Mutating a nanobody against an F-93 winged-helix protein

The target was an F-93 winged-helix domain-containing protein from Halobacteria, possibly a single domain of it: MALVDERKVQVLDYIHDNEPITGYDIASDKDNDIDYTQSYIYDVLGELEDEGMIEVADREPEGRKRVHYQLTENGRLLLEALDRIDP

Starting nanobody, numbered sequentially along the chain: DVQLVESGGGSVQAGGSLRLSCAASGRTSNVFVYAWFRQAPGKEREFVVAINLERDRPSYADSVKGRFTISVDNAKDTVYLQMNSLKPEDTAVYYCAAFKGEGEDGKIVSYWGLGTQVTVSS

A model of the two together, with the target as the first chain:
Amino acid sequence: MALVDERKVQVLDYIHDNEPITGYDIASDKDNDIDYTQSYIYDVLGELEDEGMIEVADREPEGRKRVHYQLTENGRLLLEALDRIDP
Amino acid sequence: DVQLVESGGGSVQAGGSLRLSCAASGRTSNVFVYAWFRQAPGKEREFVVAINLERDRPSYADSVKGRFTISVDNAKDTVYLQMNSLKPEDTAVYYCAAFKGEGEDGKIVSYWGLGTQVTVSS
């Protein structure tokens, strides 16, 4: 399995455009450009977090306990290198 | 279909320098980004630097800016990482990566070397 593939890049792109965002919102958006949808989104988010490309943005201890994600600087730098976003 | 072999790792004292090489072979013509990542024991893999060959544009992680320099010799399909002013925090296995588009839709695929150990002692 490639460590960074189109699936991961598409999820990073989507988070960049919509951060902070929950995994539920990513998986539920039928109009996103992510090739691998639904059942694999949560696995991809876990891999990206373990690889240091995304991080949990929501730290509030109260209310709904959904996890919101945002890019780390490493995630942004990778997208910049891949010409997916401007510097 | 792309093979990457890193070399040049080793042990140096803090403040020292090392130059890493990454020889690329195979179907390299569509590679558009070369990158270096690193992973220290017990830590997640970390972006170090990448260079977009189409834009001739390097992007450095803040932790290495001013100390590390990426370069590419296109005639040899070889990527270099000049590491100066090394710190113990730079101790890691350094991985070379190549990114290219494949198929009719240009989907991103990455290829990775096995890594080379860099150890910086205080």

All structures and binding effects here were computed, and none was measured.

Round 1 tried A50→V, R55→T, K107→R and V109→I in the binder; predicted binding dropped sharply. R55, in CDR2, had formed a salt bridge with target D83, which threonine cannot do, and K107, in CDR3, had rested against target E6. The variant had no reliable pose, so the cause remained open.

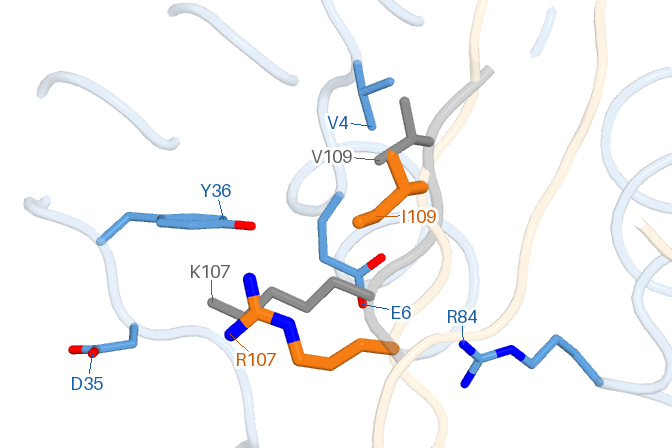
K107→R and V109→I near target V4, E6 and R84, with old side chains gray, new ones orange and target residues blue. In every panel, a dashed line is a polar contact in that particular model; the description keeps to bonds found in a majority of the models.

In round 2, with F32→Y, R57→Y, F99→T and S110→V, modelled recognition of the target was far poorer. Binder F32 (CDR1) had lain against target L82, and F99 (CDR3) had covered target V4, L78 and L82. Binder R57 and S110 had hydrogen-bonded to the target backbone at E80 and V4. No dependable pose emerged, perhaps because hydrophobic cover and polar anchors were removed together.

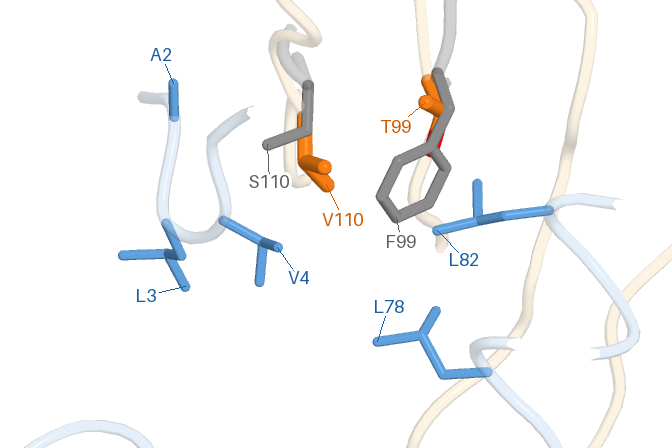
S110→V and F99→T with target L3, V4, L78 and L82.

Round 3 set R57→N, S59→N, F99→N and S110→L against the running best, and the running best was by far the better predicted binder. Asparagine at binder position 99 is a poor chemical match for a hydrophobic patch, and leucine at 110 has no hydroxyl. Either could have contributed, but the model could not place the variant with confidence.

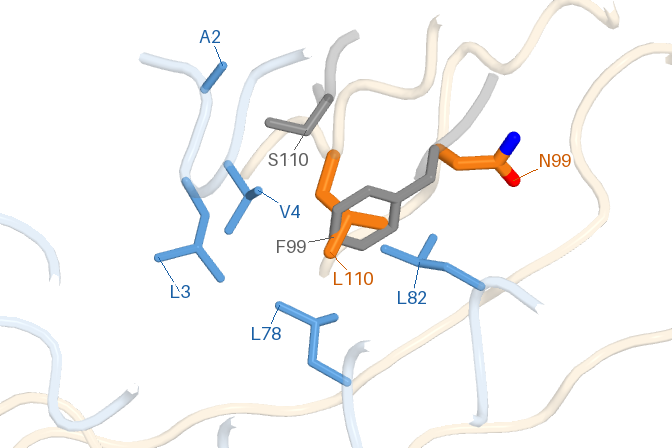
S110→L and F99→N with target L3, V4, L78 and L82.

In round 4, R55→K and S59→G helped predicted binding, and both were carried forward. Binder K55 kept the salt bridge to target D83. S59 had grazed target L77, E80 and A81, whereas glycine grazed only L77. Binder N52 settled against target A81, and binder D62 moved away from the like-charged target E73. Those shifts may have outweighed the loss of the binder's R57 bond to target E80 and its F99 contact with target L78.

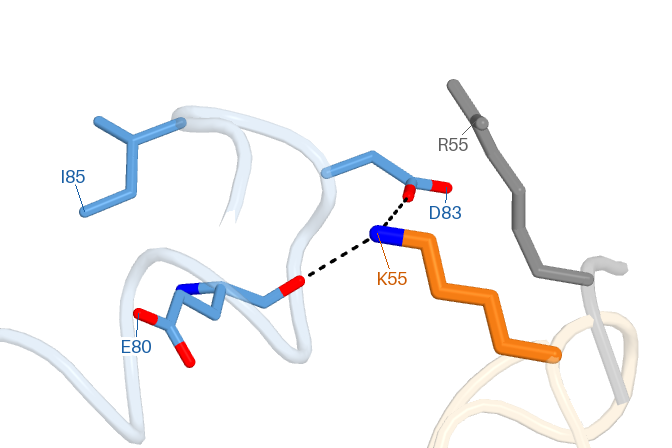
R55→K with target E80, D83 and I85.

The predicted affinity conferred by F32→L and G106→W in round 5 trailed that of the running best. Binder F32 had reached target L82, but the smaller leucine made no lasting contact, and neither did W106 in CDR3. Lost hydrophobic cover was a plausible cause, even though binder R57 gained bonds to target E80 and D83.

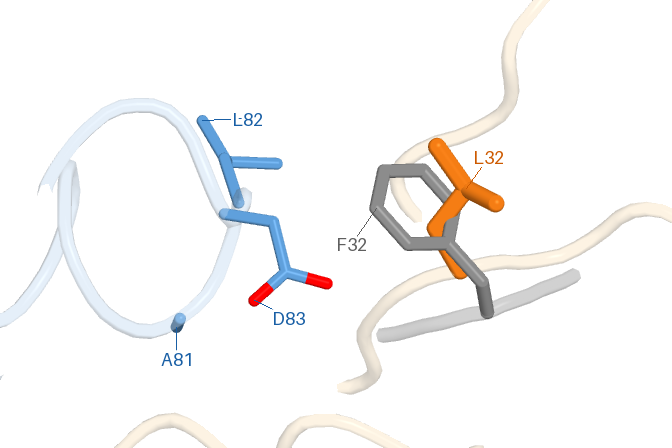
F32→L with target A81, L82 and D83.

Round 6 tried G59→V and F99→T; binding fell steeply, per the model, leaving no reliable pose. Threonine replaced the binder ring that had covered target V4 and L82, while valine added branched bulk beside target L77. The two effects could not be separated.

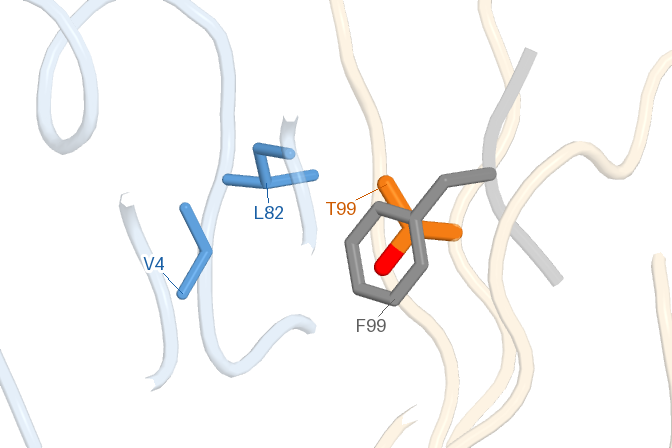
F99→T with target V4 and L82.

In the round 7 variant, G59→S, F99→I, G106→D and I108→R, computed recognition was much poorer. Binder I108 had bonded to target E6 through its own backbone, which arginine could in principle also do, and isoleucine kept position 99 hydrophobic. With no credible pose, the contacts did not explain the loss.

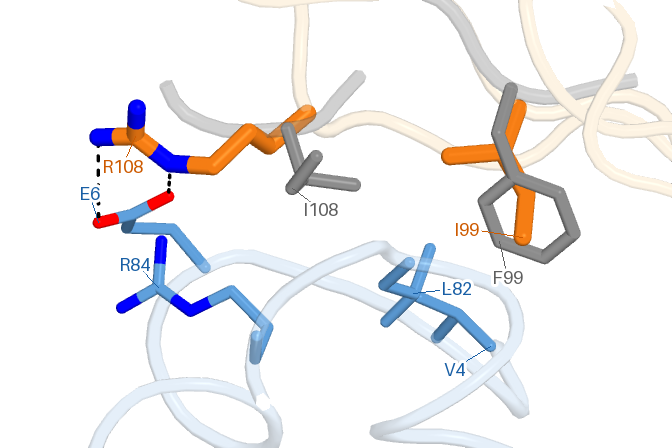
I108→R and F99→I with target V4, E6, L82 and R84.

Round 8 compared A50→L and I108→V with the running best, which was the better predicted binder by a wide margin. Binder A50, in CDR2, had only brushed target A81. Leucine may have fitted poorly against that helix, but the pose was too uncertain to show it or to rule out V108.

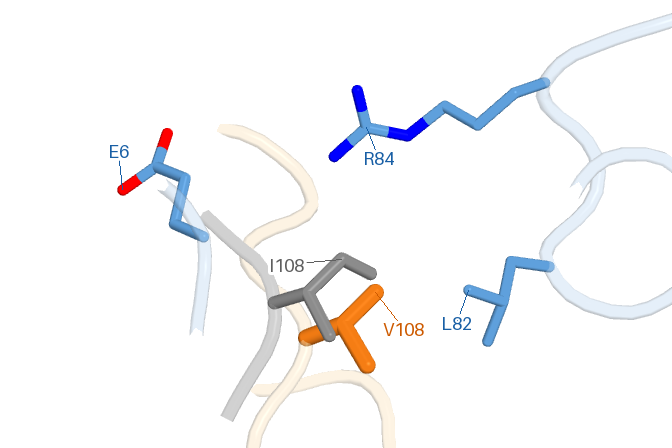
I108→V with target E6, L82 and R84.

In round 9, A50→Y and F99→V helped modelled binding, and this variant became the running best. Where alanine had hardly reached the target, Y50 lay across target L77, E80 and A81 and hydrogen-bonded to E80. A flat ring with a polar tip seemed well suited to this partly hydrophobic, partly acidic helix face. Binder V99 kept target V4 but lost L82. The pose shifted, so that framework residues R45 and F47 made backbone hydrogen bonds to target N74, and binder E44 left the like-charged target D50.

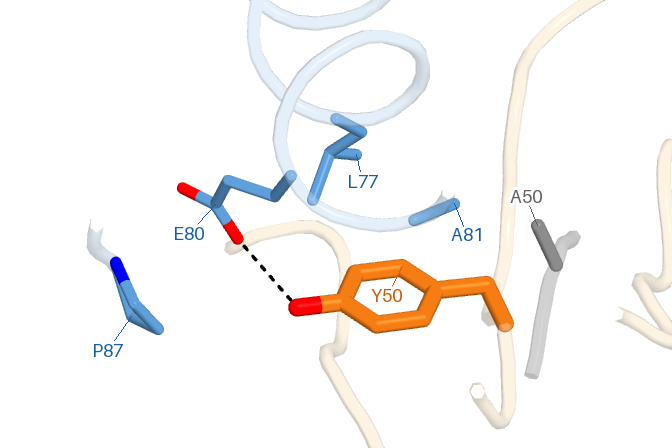
A50→Y with target L77, E80, A81 and P87.

In round 10, the affinity predicted for F32→M, Y50→L, I108→H and S110→T fell far short of the running best's. Binder L50 kept only target L77, and T110, despite its hydroxyl, lost serine's bonds to the target backbone at L3 and V4. The pose moved and both framework bonds to target N74 disappeared. Binder M32 and H108 both contacted target L82, which apparently did not compensate.

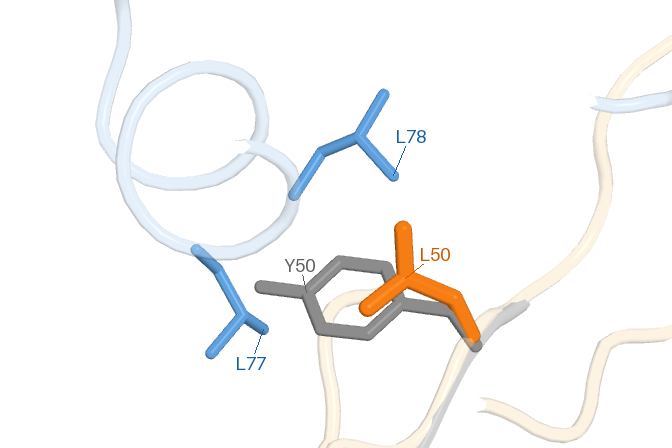
Y50→L with target L77 and L78, the old binder laid onto the new pose.

Round 11 tried P58→T and K107→D; predicted binding held about steady, and the running best was retained. Binder position 58 had no stable target contact before or after. D107 put a negative charge near target E6, binder I108 gained target L82, and binder V99 lost target V4. These changes may have roughly cancelled.

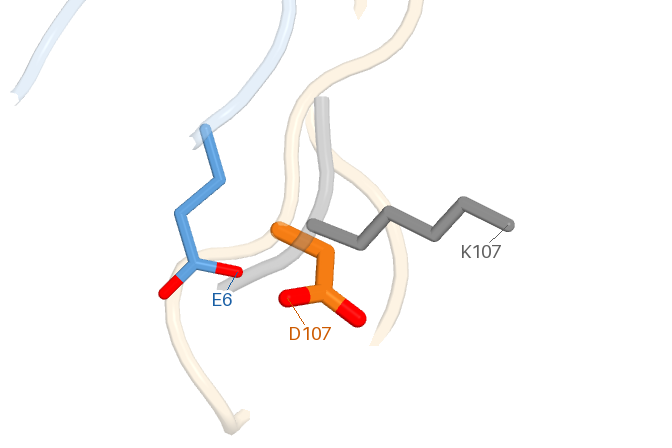
K107→D with target E6.

In round 12, with R57→M and S110→I, modelled recognition was far poorer and no trustworthy pose remained. Binder R57 had bonded to the target backbone at E80, paired with target D83 and leaned on P87. Binder S110 had held the target backbone at L3 and V4. Neither hydrophobic replacement could supply those polar bonds, a likely reason for the drop.

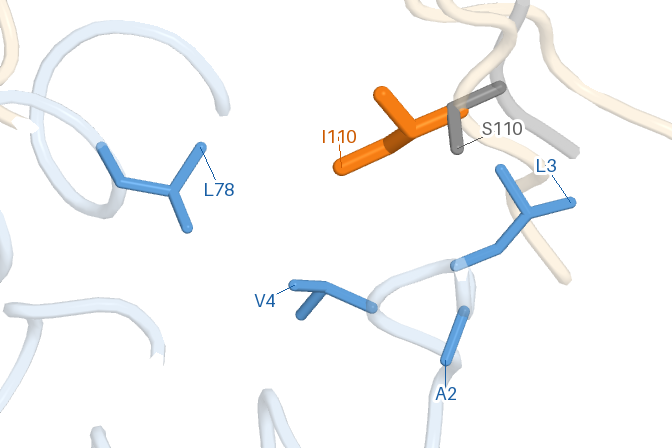
S110→I with target A2, L3, V4 and L78.

Between the running best and the round 13 variant, Y50→F, G106→F, I108→T and S110→R, the model strongly preferred the running best. Phenylalanine lacked the hydroxyl with which binder Y50 could bond to target E80, and arginine put a long charged chain in place of the small S110. Four mutations and an unresolved pose left the hydroxyl's own worth unknown.

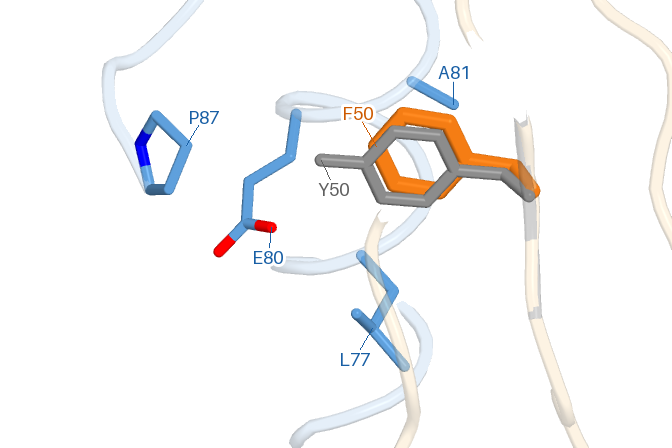
Y50→F with target L77, E80, A81 and P87, the variant laid onto the earlier design's pose.

In round 14, Y50→A and I108→V hindered predicted binding. Alanine again only skimmed target A81, the framework bonds to target N74 vanished, and binder E44 returned to target D50. Binder V108 traded contact with target V4 for a backbone bond to E6. This reversal of round 9's contacts suggested that tyrosine supported the shifted pose, although it was not tested alone.

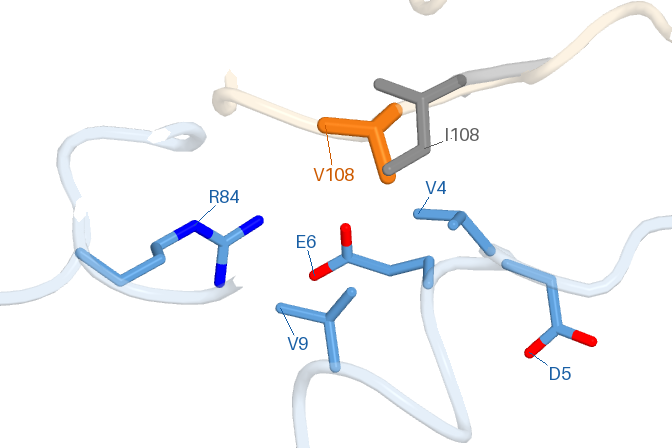
I108→V with target V4, D5, E6 and V9.

The computed affinity conferred by Y50→D and R57→K in round 15 lagged far behind that of the running best. Aspartate removed the binder's ring and would bring a negative charge toward target E80. Lysine kept the charge at 57 but has fewer hydrogen-bond donors than arginine. Both explanations were tentative, as no convincing pose was found.

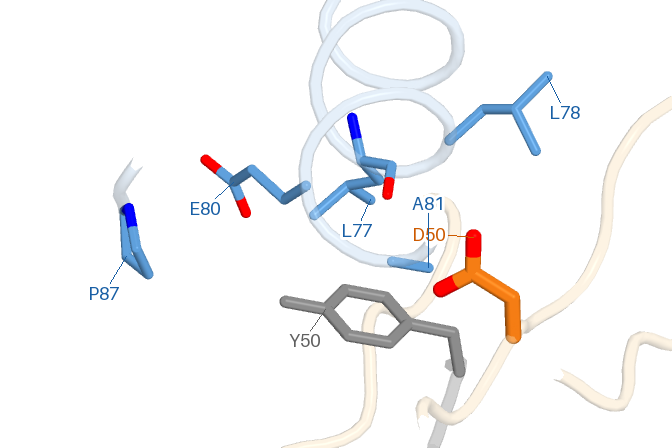
Y50→D with target L77, E80 and A81.

Round 16 tried K55→R and G106→L; binding stayed about level, per the model, and neither mutation was kept. Binder R55 lay against target D83 and formed a salt bridge just as lysine had, suggesting that either positive side chain served. Binder G106 had skimmed target E6, and leucine found no steady partner.

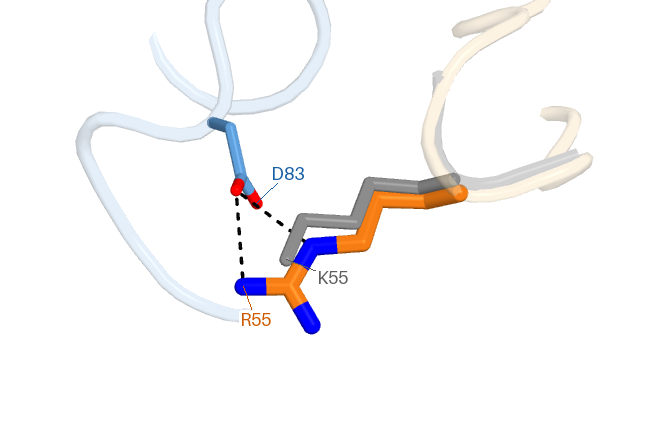
K55→R with target D83.

In the round 17 variant, P58→T, V99→F, G101→R and K107→D, predicted recognition was better, and all four were carried forward. Binder V99 had reached only target V4, whereas the restored phenylalanine spanned V4, L78 and L82. Binder R101 brushed target L82, D107 rested on target E6 despite their like charges, and binder R45 gained target M1 and the A2 backbone. Since T58 and D107 together had been neutral in round 11, the wider hydrophobic cover of F99 was a likely contributor, though it was not isolated.

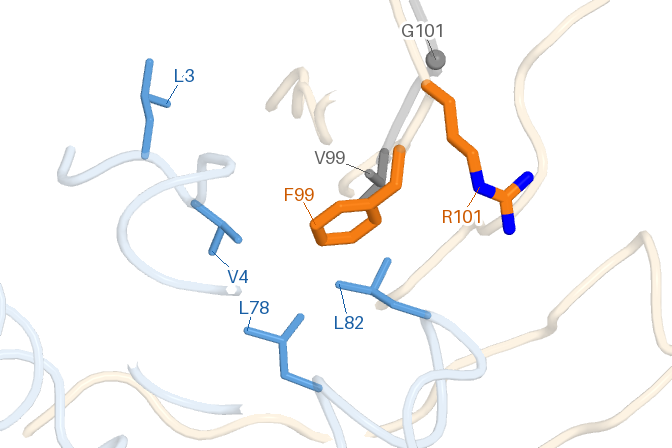
V99→F and G101→R with target V4, L78 and L82.

Round 18 set F32→G, Y50→T, R101→L and V109→I against the running best, which was much the stronger predicted binder. The variant gave up the binder rings that had rested on target L82 and on E80 and A81. That probably mattered more than the changes at the lightly engaged positions 101 and 109, but there was no reliable pose to confirm it.

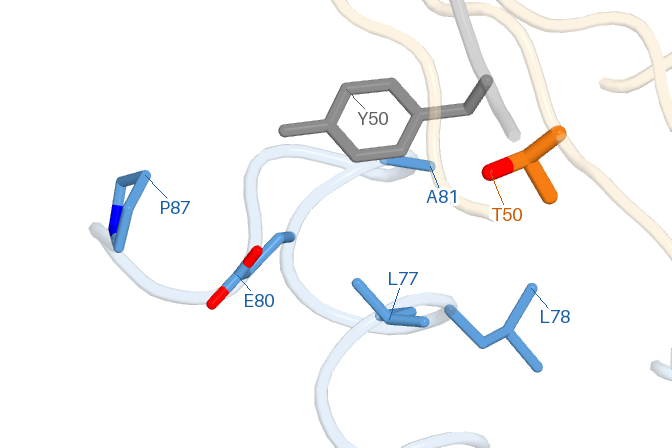
Y50→T with target L77, E80 and A81.

The best design overall came from round 17. It carried A50→Y, R55→K, P58→T, S59→G, G101→R and K107→D, and was predicted to bind far better than the start, with a confidently modelled interface.

Final sequence: DVQLVESGGGSVQAGGSLRLSCAASGRTSNVFVYAWFRQAPGKEREFVVYINLEKDRTGYADSVKGRFTISVDNAKDTVYLQMNSLKPEDTAVYYCAAFKREGEDGDIVSYWGLGTQVTVSS

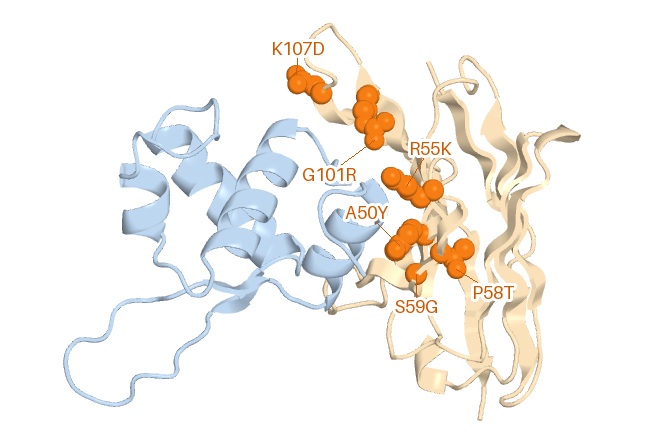
The final complex, with the target pale blue, the binder pale orange and side chains that differ from the start as orange spheres.

For this target, the predictions favored a binder that covered the helix from N74 to L82 and held the loops on either side of the hydrophobic patch. Aromatic binder residues supplied the cover: F47 on target N74, L77 and L78, F32 on L82, F99 on V4, L78 and L82, and Y50 on E80 and A81, with a hydrogen bond to E80. Target D83 was best met by positive side chains, arginine at binder position 57 and lysine or arginine at 55. The target's N-terminal stretch suited the small hydroxyl of binder S110 at V4, the backbone of I108 at E6, and framework R45 and W112 along M1 to V4.

The predictions argued against replacing binder R57, S110, F32 or Y50, and against polar side chains at 99, although these changes always came with other mutations. Large side chains at binder position 106 found nothing to hold, while like charges at D62 and D107, near target E73 and E6, were tolerated.